# Designing a minibinder for a thioredoxin domain-containing protein

The target was a thioredoxin domain-containing protein from Panagrolaimidae.

Target sequence: MSFFRSAASGVRSLFSATRGTTPPRVSTPPTIQKQTRRYCDEAPEHKIICIEDYDQFRDAVLNSSYPVLVAFHADWSGPCQMYIPRVENAAMHYDLLTVAKVNIDYCSDVAQEYGVENVPTLISFNHGEEISRSEGVLEEDNLYNLCEHIIEHVHQ

Starting binder: SERERRIRELREEIALGEEVADDLKAIMMAYWFNGGSVPKKLQRFYREVYRELKKTKRQLREAEQ

The two are predicted to dock like this:
Amino acid sequence: MSFFRSAASGVRSLFSATRGTTPPRVSTPPTIQKQTRRYCDEAPEHKIICIEDYDQFRDAVLNSSYPVLVAFHADWSGPCQMYIPRVENAAMHYDLLTVAKVNIDYCSDVAQEYGVENVPTLISFNHGEEISRSEGVLEEDNLYNLCEHIIEHVHQ
Amino acid sequence: SERERRIRELREEIALGEEVADDLKAIMMAYWFNGGSVPKKLQRFYREVYRELKKTKRQLREAEQ
Repeated sequence: MSFFRSAASGVRSLFSATRGTTPPRVSTPPTIQKQTRRYCDEAPEHKIICIEDYDQFRDAVLNSSYPVLVAFHADWSGPCQMYIPRVENAAMHYDLLTVAKVNIDYCSDVAQEYGVENVPTLISFNHGEEISRSEGVLEEDNLYNLCEHIIEHVHQ
Repeated sequence: SERERRIRELREEIALGEEVADDLKAIMMAYWFNGGSVPKKLQRFYREVYRELKKTKRQLREAEQ
């Protein structure tokens, strides 16, 4: 039996344990405002990068000549759905600032390395060094203040 | 051919794995929505499914070369 067939059976057992006879419907949570978000290859002036593995993280974040705001997120986290587009939009106002998105489930080795267990979490980097981190959803003014802080450190 | 059969089998495995991942995501979102706490066991299971998906997708790329 393949891994995925075993995994499918495990999921079916979860439905039985939580509900009894009927698996839960696959549905979106209650309406969360969705903006059409830019894909990484559609944002040439504000570099928005989807990190898929540790090697890419090293190259795009640790070895970057530009400051990088790393956004740790998860598909199952409602706050991330609304917050990550706001982070991208704020960063668009700062030409030097790159956003790197790290899904903690796809890139668990990156998340583990930096001790990220709660999402959303922002960690800023300059020349491979962590400058600051912020857990949770920042109010919009504070998000811009974070971006300003990052840019100020670039000039040191 | 044997190569074509292997490619077809890998694609079928990936499709199943993606369905499993989607089902797990829905369950975890339900937990989050109902109490804001997703069991760590489910989070580990989801990560295992994605780790296996990455492996299988790499095998497919190698078989297609």

Every structure and outcome here reflects a computed prediction of the interface, not a laboratory measurement.

## Around the target's Asp105 and N-terminal helix

With R47M in place, the first candidate was predicted to bind less well than the starting design. Arg47, on the binder's second helix, had rested against the target's Asp105 and formed a salt bridge with it. Methionine is long but uncharged, so losing that pairing was a likely cause, although the variant could not be placed reliably on the target. Arg47 stayed.

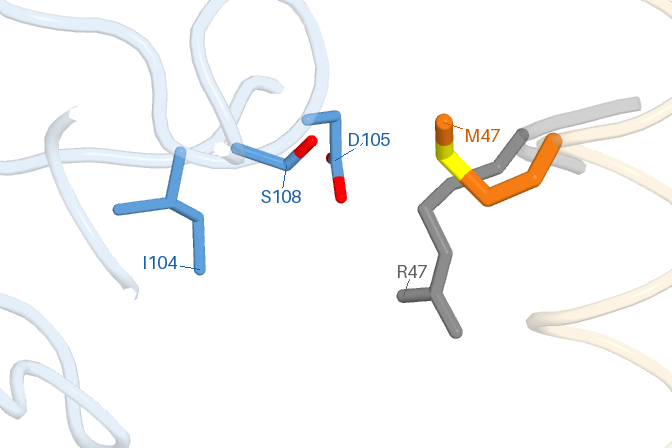
R47M beside the target's Ile104, Asp105 and Ser108, with the old side chain in gray, the new one in orange and target residues in blue. The close-ups each come from a single predicted structure, whose polar contacts are dashed; the text counts only contacts that most of the models share.

The candidate combining G17L, A26W and E48L, modelled in complex with the target, seemed a weaker binder than the starting design. On the first helix, Gly17 had only grazed the target's Phe4 and Ala26 had no regular partner, while Glu48 on the second just reached the target's Phe3. All three became large hydrophobic residues, but no convincing complex emerged. Such sparse contacts did not explain the decline, and the set was dropped.

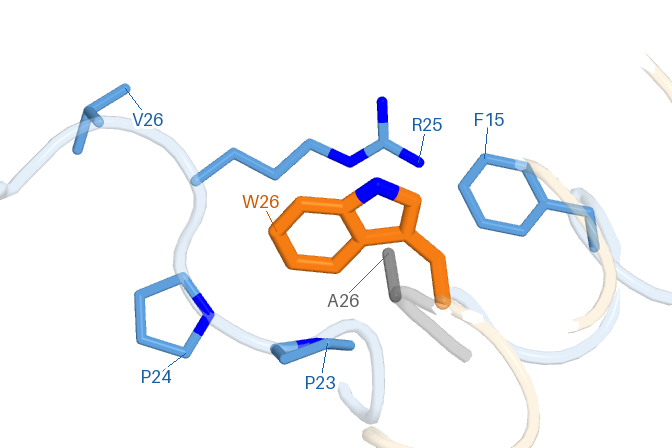
A26W with the target's Phe15 and the stretch from Pro23 to Val26.

After L24I and L42I, the predicted affinity was lower than that of the starting design. Leu24 on the first helix had lain against the target's Val11, and Leu42 on the second against its Leu14. Isoleucine is just as hydrophobic but branches closer to the backbone, which may have spoiled the fit at either site. The new arrangement was uncertain, and both leucines were kept.

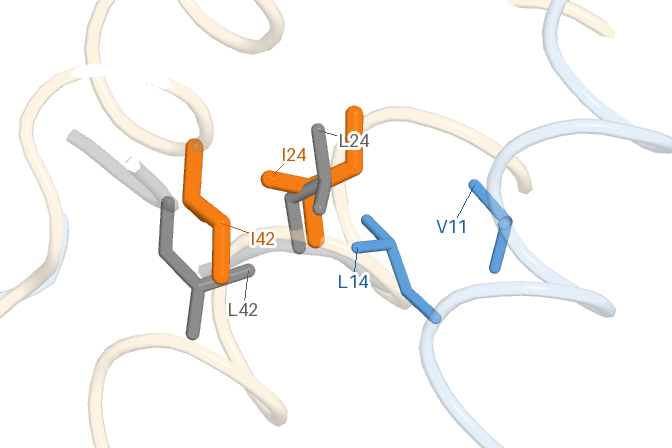
L24I and L42I beside the target's Val11 and Leu14.

With K41F applied, computed binding was enhanced over the starting design. Lys41, early in the second helix, had made no lasting contact, whereas phenylalanine settled against the target's Leu14. An aromatic ring can cover a leucine side chain and shield it from water, which probably extended the hydrophobic interface. This candidate became the best design so far.

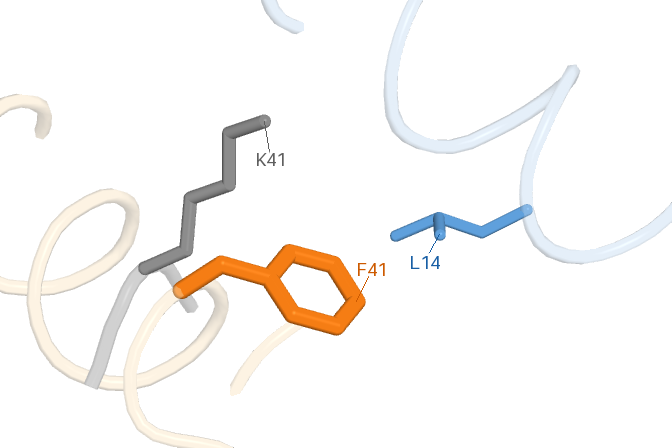
K41F next to the target's Leu14.

## The target's Trp76 and Tyr106 loops and its Phe3–Phe4 pair

Making F33M, R47A and Y50F in this binder sent predicted binding down. Phe33, on the first helix, had no consistent partner in the best design so far. On the second helix, Arg47 had paired with the target's Asp105, and Tyr50 had both touched and hydrogen-bonded to its Tyr106. Alanine removed the charge and phenylalanine the hydroxyl, and the binding mode became unclear. The result agreed with R47M, but the blame could not be assigned to one substitution. None was retained.

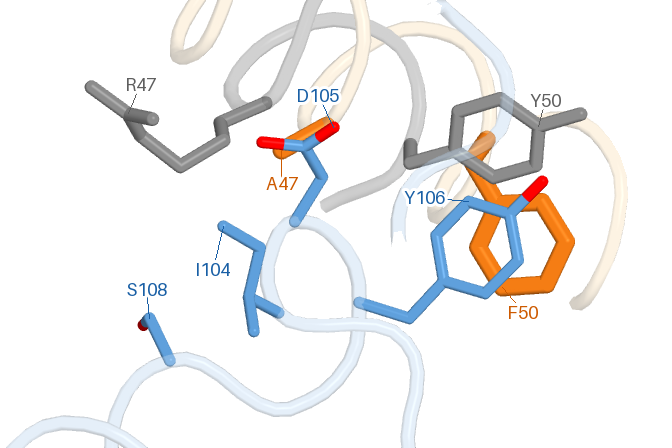
Y50F and R47A with the target's Ile104, Asp105, Tyr106 and Ser108.

With W32Y and N34G in place, the modelled binder appeared to underperform the best design so far. Near the end of the first helix, Trp32 had covered the target's Gly78 and Pro79, while Asn34 only brushed its Arg25. The variant gave no dependable picture of its contacts. Tyrosine may have offered too small a face for the glycine and proline, or the new glycine may have loosened the binder's helix. Both substitutions were discarded.

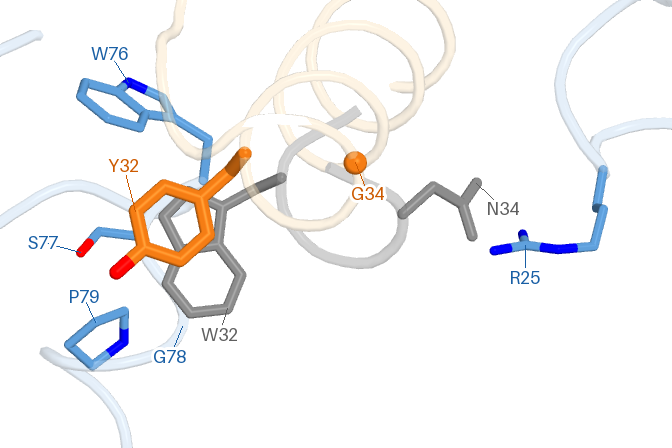
W32Y and N34G with the target's Arg25 and the stretch from Trp76 to Pro79.

The E52L variant was predicted to be a weaker binder than the best design so far. The binder's Glu52, on the second helix, had leaned on the target's Phe3 and Phe4. Leucine might seem a natural partner for those rings, yet the candidate found no well-defined position on the target. The contacts left this unexplained, and glutamate remained.

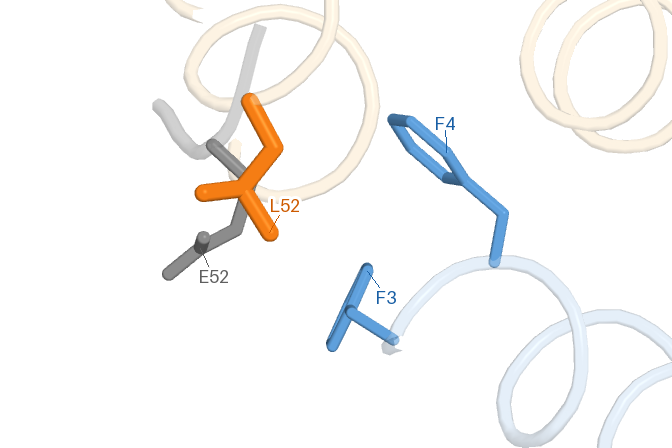
E52L beside the target's Phe3 and Phe4.

After Q43H, the computed affinity was far lower than that of the best design so far. Gln43, on the second helix, had sat against the target's Trp76. Histidine replaces a slender, flexible side chain with a rigid ring, which perhaps could not fit beside the tryptophan. There was no trustworthy complex in which to check that idea, and the substitution was rejected.

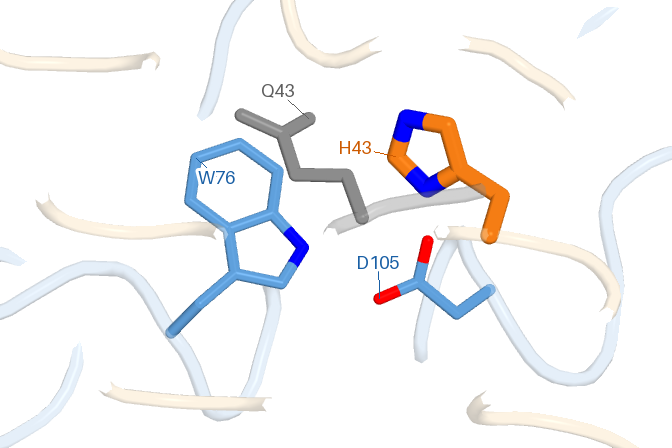
Q43H with the target's Trp76 and Asp105.

With K54W applied, expected binding was reduced relative to the best design so far. From the second helix, Lys54 had hydrogen-bonded to the backbone of the target's Glu52 and Tyr106. Lysine's flexible chain and terminal amine suit backbone carbonyls, and a bulky indole probably could not reach them in the same way. Where the tryptophan would sit was unresolved, and lysine was kept.

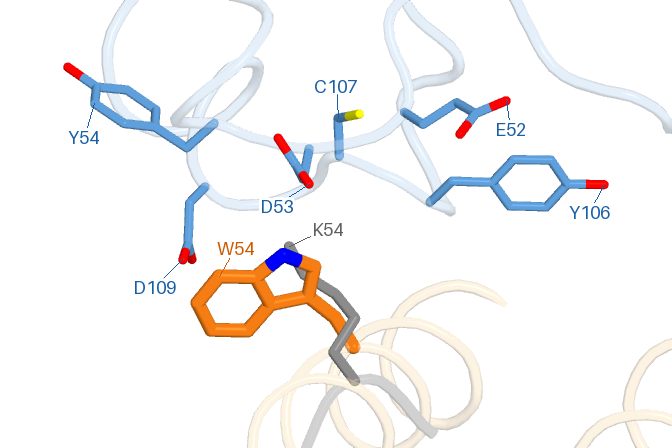
K54W among target residues including Glu52, Asp53, Tyr106 and Cys107.

When M29F, F45L and Y46F were made together in the best design so far, predicted binding went down. Met29, on the first helix, had touched the target's Trp76. On the second, Phe45 had met the target's Ala7 and Val11, while Tyr46 lay against its Asp105 and hydrogen-bonded to its Asp75. Phenylalanine lacks the hydroxyl for such a bond, one plausible cost. With three substitutions and no settled complex, however, the cause stayed open, and all were set aside.

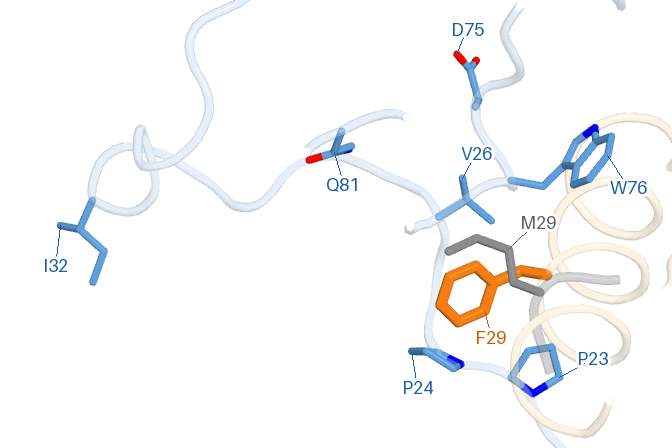
M29F with target residues including Val26, Asp75, Trp76 and Gln81.

With E52K and K54R in place, the binder was predicted to fall short of the best design so far. The first substitution reversed the charge of the residue facing the target's Phe3 and Phe4. The second kept a positive charge but put a broad, flat guanidinium group where lysine's compact amine had bonded to the target's backbone. Either could have disturbed the fit, and the new contacts were too uncertain to tell. Neither was carried forward.

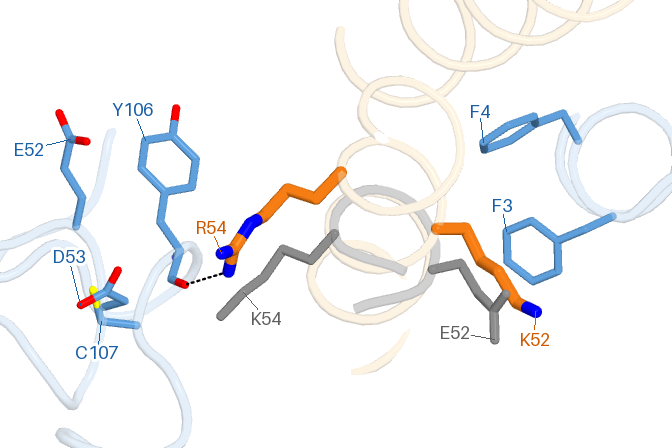
K54R and E52K in the binder, with the target's Phe3, Phe4, Glu52, Asp53, Tyr106 and Cys107.

The Y50M variant, modelled with the target, seemed a stronger binder than the best design so far. Methionine gave up tyrosine's hydrogen bond to the target's Tyr106, but still lay against that residue and now reached Asp105 too. Its neighbours also gained, with the binder's Tyr46 packing against the target's Asp75 and the binder's Lys54 against Tyr106. A slimmer, more flexible side chain may have let the second helix seat more closely, outweighing the lost bond. Y50M was kept alongside K41F.

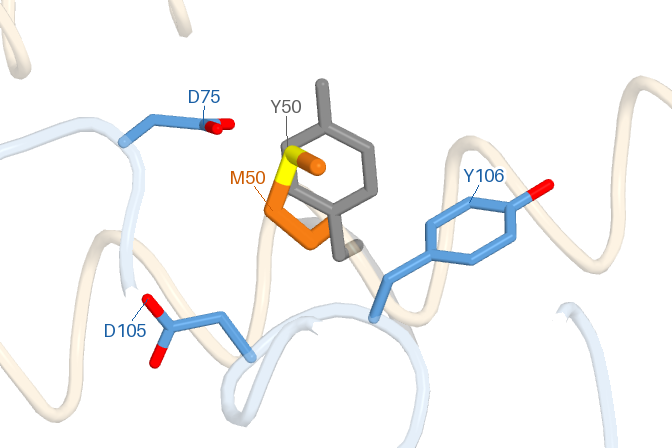
Y50M beside the target's Asp75, Asp105 and Tyr106.

After M29F alone, the predicted affinity was far lower than that of the new best design so far. Met29 had fitted against the target's Trp76 and Gly78, whereas phenylalanine merely skimmed those residues and Gln81. Elsewhere, the binder's Glu48 gained contact with the target's Phe3, but Tyr46 lost its packing against the target's Asp75. The rigid ring seemingly could not follow a surface that methionine could bend around. This substitution may also have hurt the earlier candidate that included it. Met29 stayed.

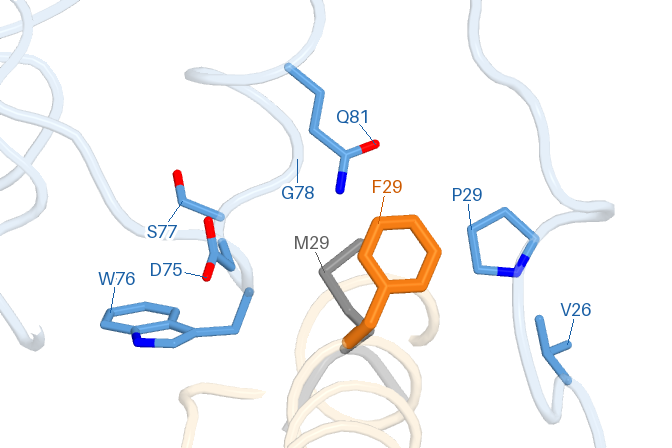
M29F with target residues including Asp75, Trp76, Gly78 and Gln81.

## The rim of the interface and the target's Arg25 loop

With F45I and K57R applied, modelled binding was enhanced over the best design so far. Both positions lay on the second helix. Lys57 had scarcely reached the target's Tyr106, and arginine formed a hydrogen bond to it. Ile45, by contrast, gave up phenylalanine's contacts with the target's Ala7 and Val11, and the binder's Leu42 lost its packing against the target's Leu14. Arginine's longer reach offered the most visible explanation, but neither substitution was tested alone. Both were carried forward.

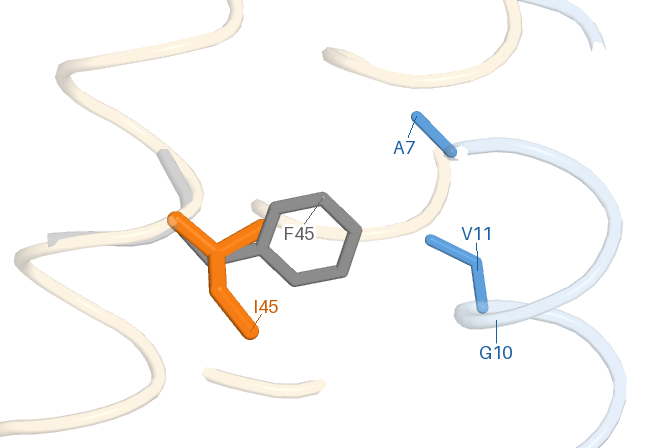
F45I with the target's Ala7, Gly10 and Val11.

Making E9Y, A30G and E52Y in that binder sent predicted binding up. On the first helix, Glu9 and Ala30 had lacked stable partners; Tyr9 now lightly touched the target's Ser2, and Gly30 its Val26. The binder's Tyr52 met the target's Phe3 and Phe4 as glutamate had, but with an aromatic ring that plausibly suited them better. In addition, the binder's Asp23 gained a salt bridge to the target's Arg25, and Met29 picked up packing against the target's Gly78. This comparison could not divide the credit, and all three substitutions entered the best design so far.

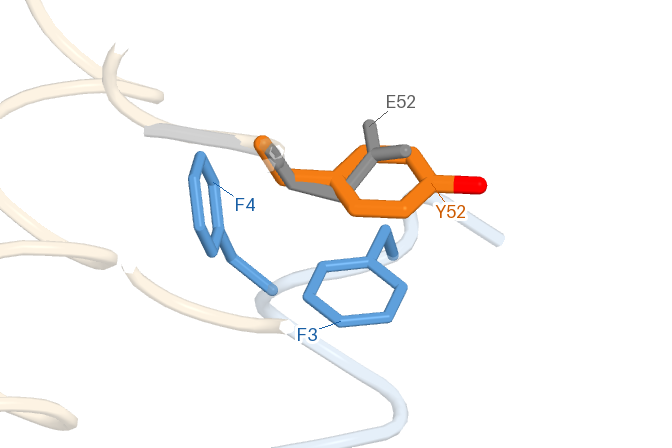
E52Y beside the target's Phe3 and Phe4.

With G30A in place, the binder was predicted to underperform the best design so far. Restoring alanine traded glycine's faint contact with the target's Val26 for packing against its Pro24, while the binder's Met29 lost its hold on the target's Gly78. Alanine usually favors a helix more than glycine does, but here its methyl group may have kept the surfaces from settling together. This reversal isolated position 30 and indicated that glycine was helping in this background, so Gly30 stayed.

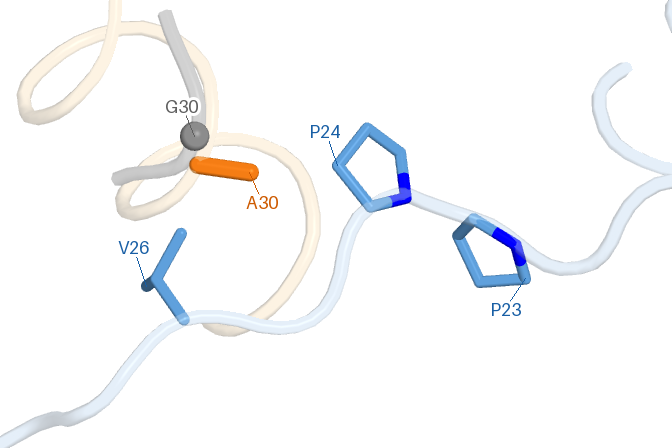
G30A with the target's Pro23, Pro24 and Val26.

## The interface as a whole

The best design overall carried E9Y, A30G, K41F, F45I, Y50M, E52Y and K57R. It was predicted to bind far better than the starting design, and its interface was modelled with confidence.

Final binder: SERERRIRYLREEIALGEEVADDLKAIMMGYWFNGGSVPKFLQRIYREVMRYLKKTRRQLREAEQ

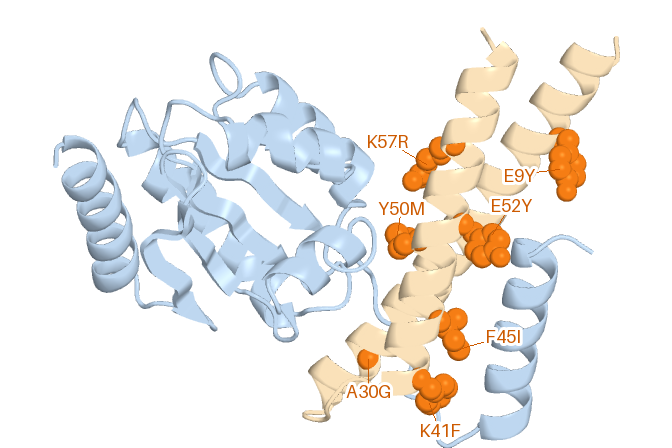
The whole final complex, with the target in pale blue, the binder in pale orange and the side chains that differ from the start as orange spheres.

Along the target's N-terminal helix, the predictions favored broad hydrophobic cover. The binder's Leu16, Val49, Tyr52 and Leu53 gathered around the target's Phe3 and Phe4, while its Val20, Leu24, Ile27 and Phe41 covered the face running from Ala7 to Phe15. Phenylalanine at binder position 41 helped on its own. Tyrosine at 52 was favored only as part of a group, and leucine there was disfavored.

At the target's Trp76 loop, the predictions favored flexible side chains at binder positions 29 and 43, namely methionine and glutamine, with Met28 and Val38 adding contact. The best design also kept Trp32 over the target's Gly78 and Pro79, and the hydrogen bond from Tyr46 to the target's Asp75. Nearby, glycine was preferred to alanine at binder position 30.

Around the target's Asp105 and Tyr106, the favored binder offered a positive Arg47 for the salt bridge, a pliable Met50 for packing, and hydrogen-bond donors in Lys54 and Arg57, the last tested only together with F45I.

The clearest things to avoid were the rigid rings of M29F and Q43H, which brought the largest predicted losses. The predictions also went against removing the charge of Arg47, putting tryptophan in place of Lys54, and exchanging both Leu24 and Leu42 for isoleucine. Added hydrophobicity was no general remedy, and appeared to pay only where the shape of the side chain suited the target surface.